# Shaping an antibody against a DUF6894 domain

Our target was a DUF6894 domain-containing protein from Alphaproteobacteria. The site spanned a helical face, neighbouring strands and loops near the N-terminus.

Target sequence: MPHYHFNVHDGASTLDREGMFLADISAARRQAMLLAGALLEADTDKQRDGRPWLMEVTNQAGEALFRLDFKLTTNAFGPSAL

Starting antibody Fv: VH: QVQLQESGPGLVKPSETLSLTCTVSGGSITSAMISWGWIRQPPGKGLEWIGSILGLRKTTYNPSLKSRVTISVDTSKNQFSLKMNSMTAADTAVYYCARIGPPIDPDDGLQRGQYIGYWGQGTLVTVSS VL: QSALTQPPSVSGAPGQRVAISCTGSSANIGPDSYVHWYQQLPRTAPKLLIYGNDKRPSGVPDRFSGSQSGTSASLVITGLQPEDEADYFCQSNVVGTYILVFGTGTKVTVL

Predicted structure:
Amino acid sequence: MPHYHFNVHDGASTLDREGMFLADISAARRQAMLLAGALLEADTDKQRDGRPWLMEVTNQAGEALFRLDFKLTTNAFGPSAL
Amino acid sequence: QVQLQESGPGLVKPSETLSLTCTVSGGSITSAMISWGWIRQPPGKGLEWIGSILGLRKTTYNPSLKSRVTISVDTSKNQFSLKMNSMTAADTAVYYCARIGPPIDPDDGLQRGQYIGYWGQGTLVTVSS
Amino acid sequence: QSALTQPPSVSGAPGQRVAISCTGSSANIGPDSYVHWYQQLPRTAPKLLIYGNDKRPSGVPDRFSGSQSGTSASLVITGLQPEDEADYFCQSNVVGTYILVFGTGTKVTVL
């Protein structure tokens, strides 16, 4: 069963040293989305600053498989923006 | 293989601050999927969740205790800690540290929620003048 | 948040079946909820018995089973043994949060 690491970068880097065995990359994407939702909900003040937030998911060898990027943009587009 | 062990004082005076530390062995505290938490049990009574920290970032506290509780981590020592201010006699309890999750079960790929897979042995904290 | 409600005690003779209810509200037990069960032997820490409504961890006998329906959950012990005499607690989360909620606890007595 493949082993995945979920590393978070939001001004500070938290490397997931333990990682998790999951059946495939589809399971890793689901886990990444669950974790991202939980962590972003808890960190609303940092998101109001516009600070970038990302999660990079790697295999055991440290090879990047996919990543999630999140940035809250305020002061949106002018009237009629699409 | 993961083991948790509480350490800290067994006796605290009223109005003082409780500080407890949980030492994790057989696994790394640096795990994105795991919450590390604290539960207490007054003698002869039920279990009360105090709070947890998910992925070393998201703290969640019992709303009834939130104003006086802080959970922190020390990755270099593989430890996490509880600080609880303004202790009273009502806070006398056995305090447990806990490993919560992971929410996606690796055995079947199903979400199983926030369960406590590993408990420490517990440490009695008495609040007495 | 209100605790989950459990009967204070249940009892049975060796070999019998006992069931422990765990009753919540839509705020803490619902269609996307997971209920977990813990066994606490005298003067010991609790131990995970059932998680995710119905899954047994390795080492838990198959005479323990769990289920969840509506706003309630149930733990069933078949073939009751003297060593099953303990306190049993259910636990869930407040829906949409990471706030854990325990049941009031049930003492199982083996007659």

All structures and binding outcomes here were computed, not measured. Numbering runs sequentially along each chain. Antibody residues are labelled heavy or light, and unlabelled residues are the target's. A script made each set of edits on the best sequence so far, the working design.

## Design 1

We began with heavy S28D and heavy L110Y. The serine had a backbone hydrogen bond to E18, and the leucine had no steady contact.

The modelled interaction got stronger, and this became the working design. The aspartate kept that bond and formed a salt bridge with R17, while the tyrosine packed against R30. Either could have helped, since arginine offers both a positive charge and a flat surface for a ring.

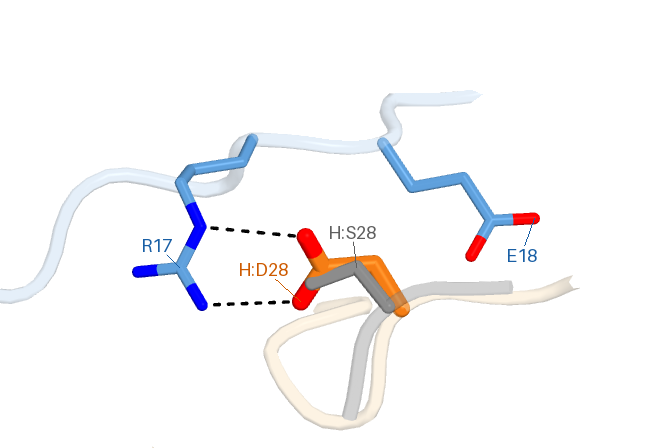
Heavy S28D beside target R17 and E18, with the old side chain gray, the new one orange and target residues blue. The close-ups each come from a single predicted structure, whose polar contacts are dashed; some don't hold up in repeat predictions, and the text doesn't count them.

## Design 2

Next came heavy L56I and heavy P106Y. The leucine grazed T14, while the proline lay against M20 and made a backbone hydrogen bond with A23.

The pair was predicted to be damaging and was dropped. No reliable pose emerged. Losing proline's rigidity may have loosened CDR-H3, though the isoleucine could share the blame.

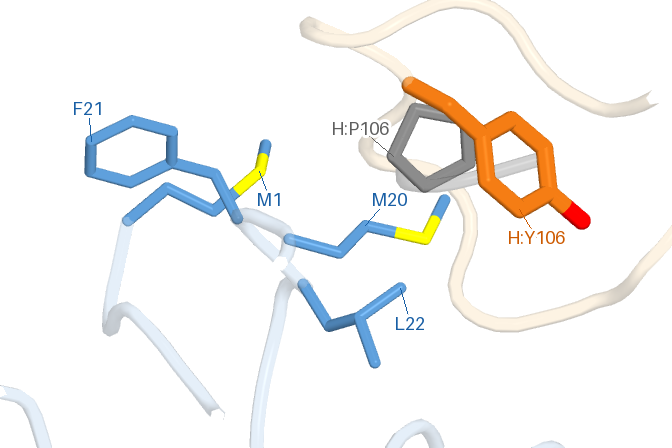
Heavy P106Y overlaid on the earlier pose, near target M1, M20, F21 and L22.

## Design 3

This design combined heavy T30R, heavy G109W and light Y98W. The threonine brushed L15, D16 and R17, the glycine's backbone hydrogen-bonded to R30, and the tyrosine rested on A38.

The modelled interaction weakened, so we kept none of them. The antibody could not be placed with confidence. Every edit added bulk, making crowding a plausible cause.

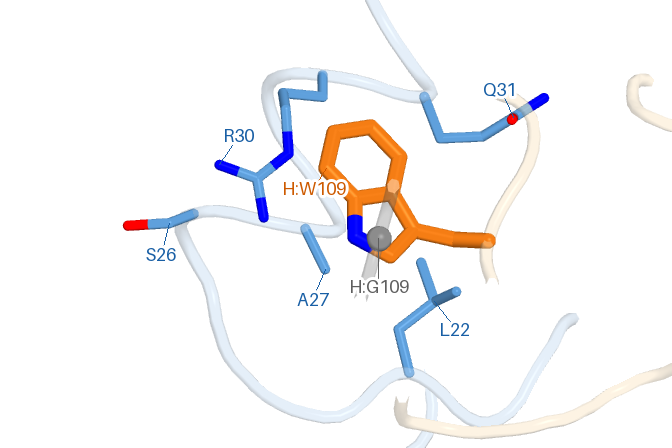
Heavy G109W overlaid on the earlier pose, near target A27, R30 and Q31.

## Design 4

Here the edits were heavy D28S, G55A and Y110G. The aspartate had paired with R17 and the tyrosine with R30, while the glycine had no steady partner.

They were predicted to be tolerated, with no clear gain, and the working design stayed. The pose shifted: the serine still touched R17, the alanine reached L39, and the new glycine held no steady contact. Fresh packing, including on T14, D16 and E18, may have offset the losses.

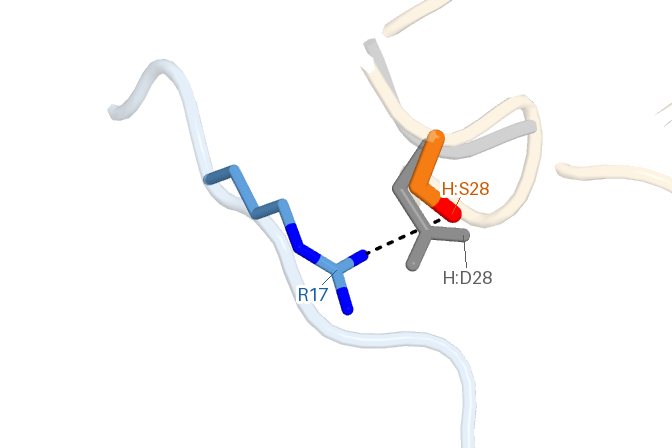
Heavy D28S near target R17, with the old binder overlaid on the new pose.

## Design 5

Heavy P102Y, P103K and G109E all fell in CDR-H3. The first proline packed on M20, the second skimmed Q31, and the glycine bonded to R30.

The modelled interaction became much weaker, with no trustworthy pose, and the edits were discarded. Replacing prolines and a glycine together probably disturbed the loop's shape.

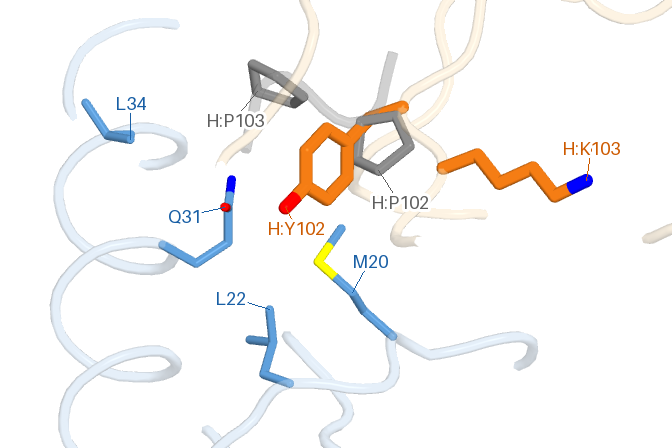
Heavy P102Y and P103K near target M20, L22, Q31 and L34.

## Design 6

Heavy T30P came with heavy R57K. The threonine only brushed the target, whereas the arginine packed on V8 and L39, formed a salt bridge with D10 and hydrogen-bonded to T14.

These were predicted to be severely damaging and were set aside. The pose was uncertain. Lysine keeps the charge but lacks arginine's broad hydrogen-bonding head, which may matter here; the proline could also have distorted CDR-H1.

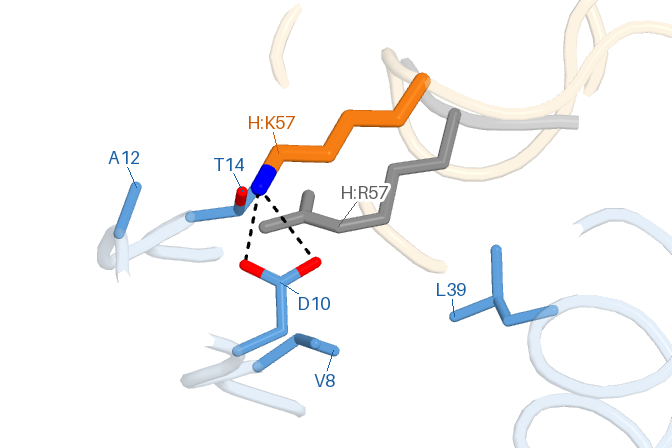
Heavy R57K among target V8, D10, A12, T14 and L39.

## Design 7

Heavy D28T and G109F replaced the salt-bridge partner of R17 and the glycine bonded to R30.

We saw a much weaker modelled interaction and no dependable pose, and kept neither. Since design 4 had managed without the aspartate, suspicion fell more on the phenylalanine.

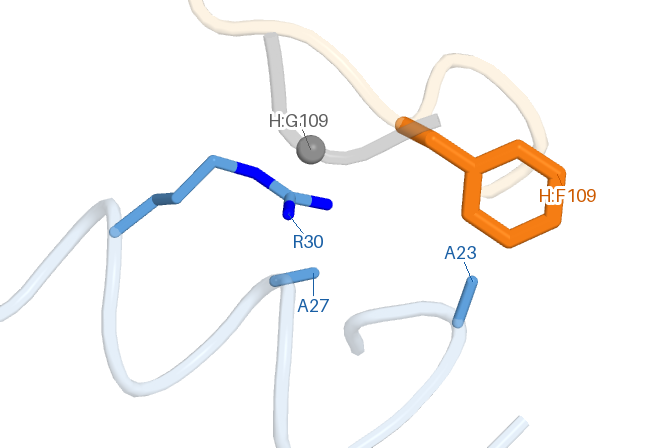
Heavy G109F overlaid on the earlier pose, near target A23, A27 and R30.

## Design 8

Then came heavy A32V, K58M and G109S. The alanine sat against F6 and D16, the lysine lay across A38 and A42 and paired with E41, and the glycine bonded to R30.

The set was predicted to be damaging and went no further. Without a convincing pose, crowding by valine, the lost charge and a less flexible loop all remained possible causes.

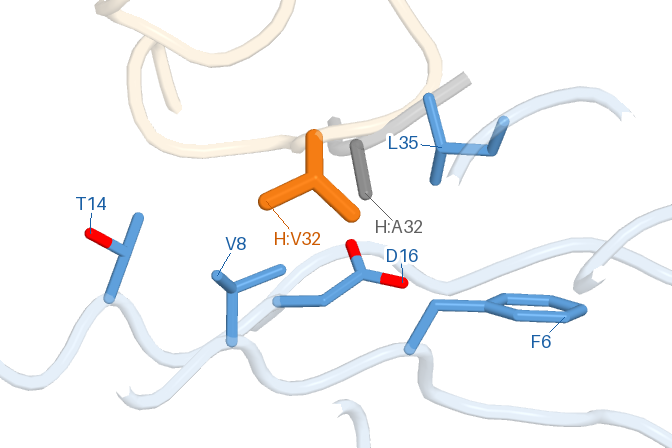
Heavy A32V near target F6, V8, T14, D16 and L35.

## Design 9

This design carried heavy M33G, heavy L54G and light G96Q. The methionine packed on F6, M20 and Q31, the leucine on L35 and L39, and the light-chain glycine just reached E41.

The modelled interaction weakened sharply, and the working design stood. No pose was well defined. Glycine has no side chain to bury, so the heavy-chain edits probably left a hydrophobic patch uncovered.

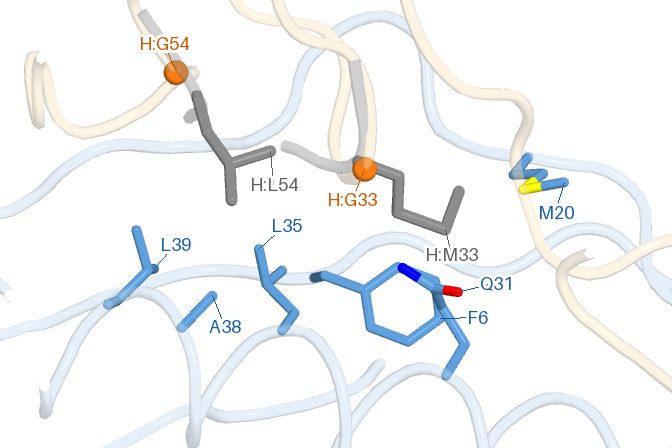
Heavy M33G and L54G overlaid on the earlier pose, near target F6, M20, Q31, L35 and L39.

## Design 10

Heavy G109L changed only the glycine whose backbone bonded to R30.

By itself it was predicted to be highly damaging, leaving no credible pose, and it was rejected. Every design replacing this glycine had fared worse, even with small serine. The loop may need a backbone turn that glycine adopts most easily, or have no room for a side chain.

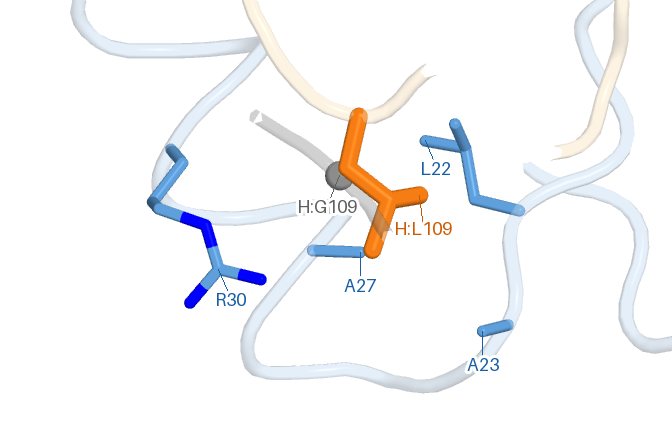
Heavy G109L near target L22, A23, A27 and R30.

## Design 11

Heavy G101H replaced a CDR-H3 glycine with no steady target contact.

The edit was predicted to be advantageous and joined the working design. The histidine only grazed M20, which hardly explains the gain. The effect may have been indirect: heavy S31 gained a hydrogen bond to D16 and heavy I104 reached R30, although heavy A32 lost packing.

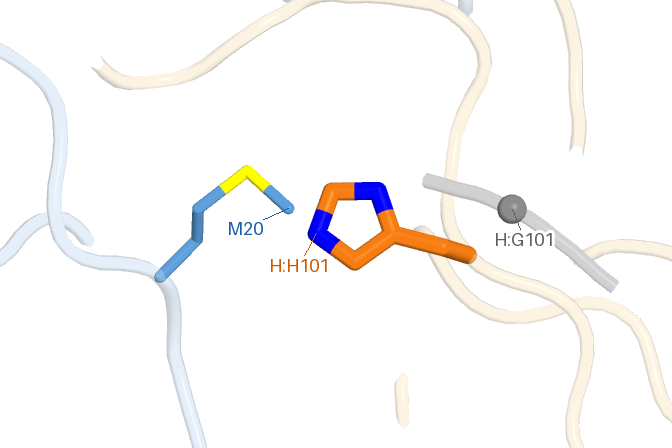
Heavy G101H beside target M20.

## Design 12

Heavy P103A, D107Y and Q111N came together. The proline now packed on L34, the aspartate lightly touched M1 and A23, and the glutamine had no steady contact.

The modelled interaction got much stronger, and all three were carried forward. The alanine made no lasting contact, but the tyrosine packed on M1 and A23, and the asparagine hydrogen-bonded to Q31. Heavy Y110 also gained a hydrogen bond to R30. A ring plausibly suits those nonpolar neighbours better than aspartate, though no single edit could be credited.

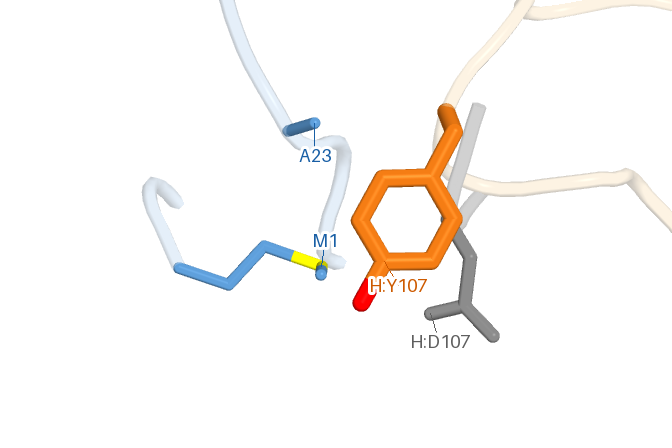
Heavy D107Y beside target M1 and A23.

## Design 13

Next were heavy R99S, I104R and Y107I. The arginine had formed a salt bridge with E18, the isoleucine packed on M20 and Q31, and the tyrosine covered M1 and A23.

The prediction was heavy damage, so the edits were dropped. The serine lost E18, and the new isoleucine scarcely reached A23 and A27. The new arginine kept the packing and hydrogen-bonded to Q31, but heavy N111 lost its own bond there. Removing a salt bridge while placing charge against methionine was probably costly.

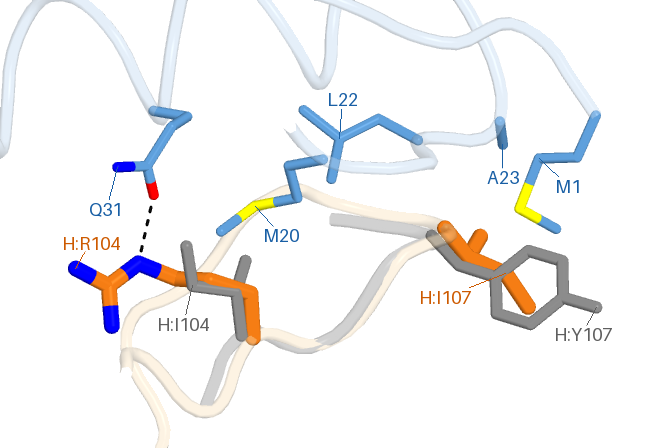
Heavy I104R and Y107I near target M1, M20, L22, A23 and Q31.

## Design 14

Heavy L54F, Y107R and D108E replaced a leucine on L39, the tyrosine on M1 and A23, and an aspartate whose backbone bonded to R30.

The modelled interaction was essentially unchanged, and we stayed with the working design. The phenylalanine covered both L35 and L39, the arginine only brushed A23 and A27, and the glutamate kept the backbone bond. Gains and losses may have cancelled, so the tyrosine did not look indispensable.

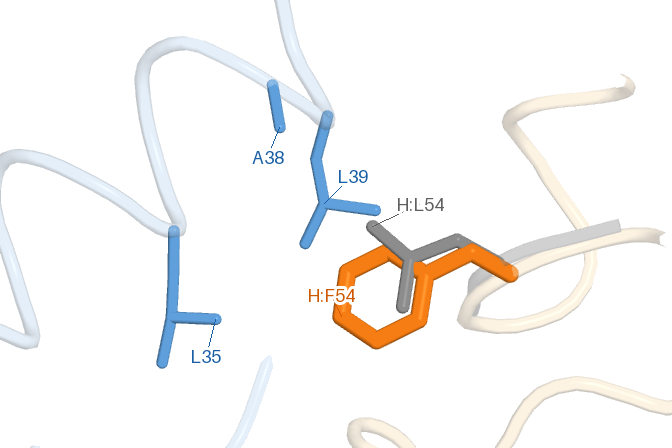
Heavy L54F near target L35, A38 and L39.

## Design 15

This design made heavy L54Y, heavy R57Y and light Y98P. The leucine touched L39, the arginine engaged D10, T14 and L39, and the tyrosine rested on A38.

A far weaker modelled interaction ruled it out. Heavy Y54 lay on A38, heavy Y57 moved to A42 and K46, and the proline made no steady contact. As phenylalanine had been accommodated at heavy 54, losing the arginine's polar network seemed a likelier cause than ring size.

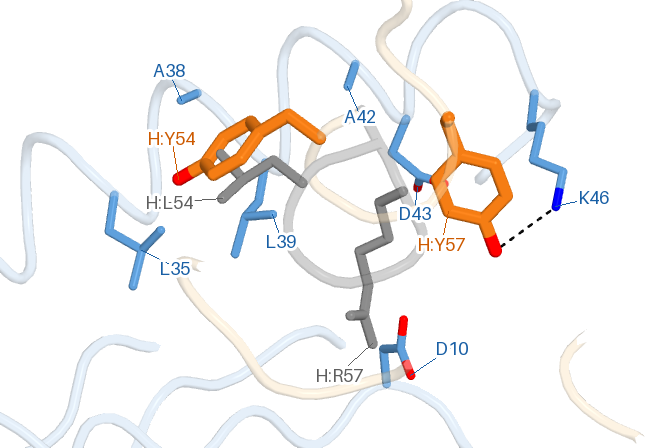
Heavy R57Y and L54Y near target D10, A38, L39, A42 and K46.

## Design 16

Heavy R57S, K58L and I104T replaced the partners of D10 and E41, along with the isoleucine on M20 and Q31.

They were predicted to be very damaging and were not kept. The serine barely reached L39 and A42, the leucine still packed on A38 and A42, and the threonine touched M20 and hydrogen-bonded to Q31. Both CDR-H2 salt bridges were gone, suggesting that packing could not substitute for charge pairing.

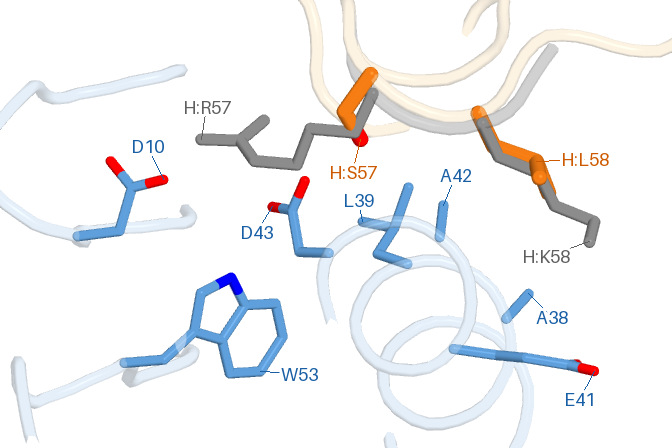
Heavy R57S and K58L near target D10, A38, L39, E41 and A42.

## Design 17

Here we had heavy T30R, heavy P102D and light Y98L. The threonine made a backbone hydrogen bond with L15, the proline skimmed M20, and the tyrosine lay on A38.

The modelled interaction got weaker, leaving the working design in place. The arginine bonded to R17 through the backbone but brought like charges together, and neither the aspartate nor the leucine held a contact. Repulsion and lost packing may both have contributed.

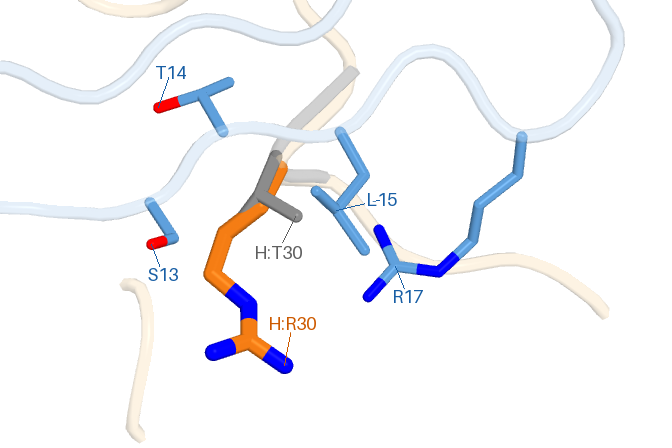
Heavy T30R near target S13, T14, L15 and R17.

## Design 18

The edits were heavy G55A, I104V and D108S. The glycine grazed T14 and L39, the isoleucine packed on M20 and Q31, and the aspartate's backbone bonded to R30.

This combination was predicted to be advantageous and was adopted. The alanine packed on L39, while the valine and serine preserved their predecessors' contacts. Heavy A32 also gained a backbone bond with L15 and packing on D16. These modest changes may have improved the fit, but their contributions could not be separated.

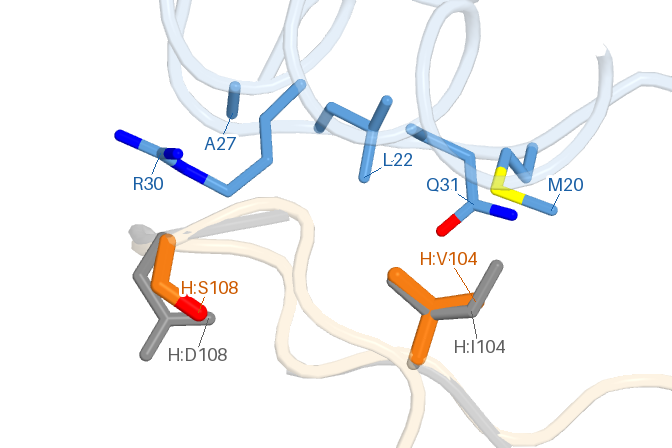
Heavy I104V and D108S near target M20, L22, A27, R30 and Q31.

## What the target wanted

Design 18 was the best overall, with a confidently modelled interface and predicted binding far stronger than at the start. It carried heavy S28D, G55A, G101H, P103A, I104V, D107Y, D108S, L110Y and Q111N.

Final sequence: VH: QVQLQESGPGLVKPSETLSLTCTVSGGDITSAMISWGWIRQPPGKGLEWIGSILALRKTTYNPSLKSRVTISVDTSKNQFSLKMNSMTAADTAVYYCARIHPAVDPYSGYNRGQYIGYWGQGTLVTVSS VL: QSALTQPPSVSGAPGQRVAISCTGSSANIGPDSYVHWYQQLPRTAPKLLIYGNDKRPSGVPDRFSGSQSGTSASLVITGLQPEDEADYFCQSNVVGTYILVFGTGTKVTVL

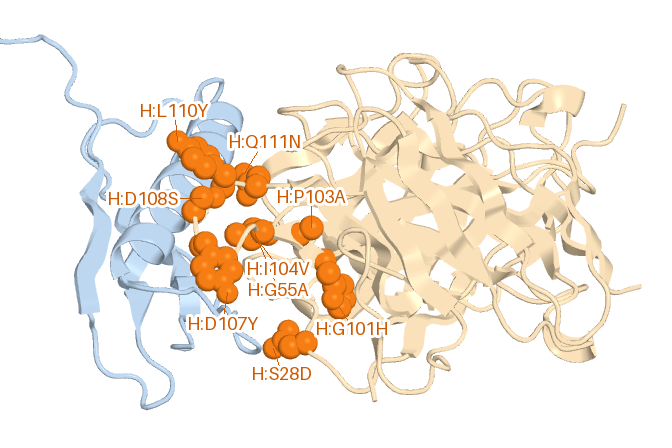
The final complex, with the target pale blue, the binder pale orange and side chains that differ from the start as orange spheres.

The predictions favored a hydrophobic centre: heavy M33 against F6 and L35, heavy L54 and A55 against L39, and a compact nonpolar residue at heavy 104 against M20. Around it, they favored complementary charges, with heavy R57 facing D10, heavy K58 facing E41 and heavy R99 facing E18. Heavy D28, facing R17, appeared more negotiable.

In CDR-H3, the preferred design placed heavy P106 and Y107 over M1, heavy Y110 on R30 and heavy N111 within hydrogen-bonding reach of Q31, while light Y98 covered A38. Most of these preferences rested on combined edits. The clearest predicted gain from one edit was histidine at heavy 101, and the clearest warning was against replacing heavy G109. The predictions also argued against stripping the hydrophobic centre, giving up heavy R57 even for lysine, or bringing another positive charge close to R17.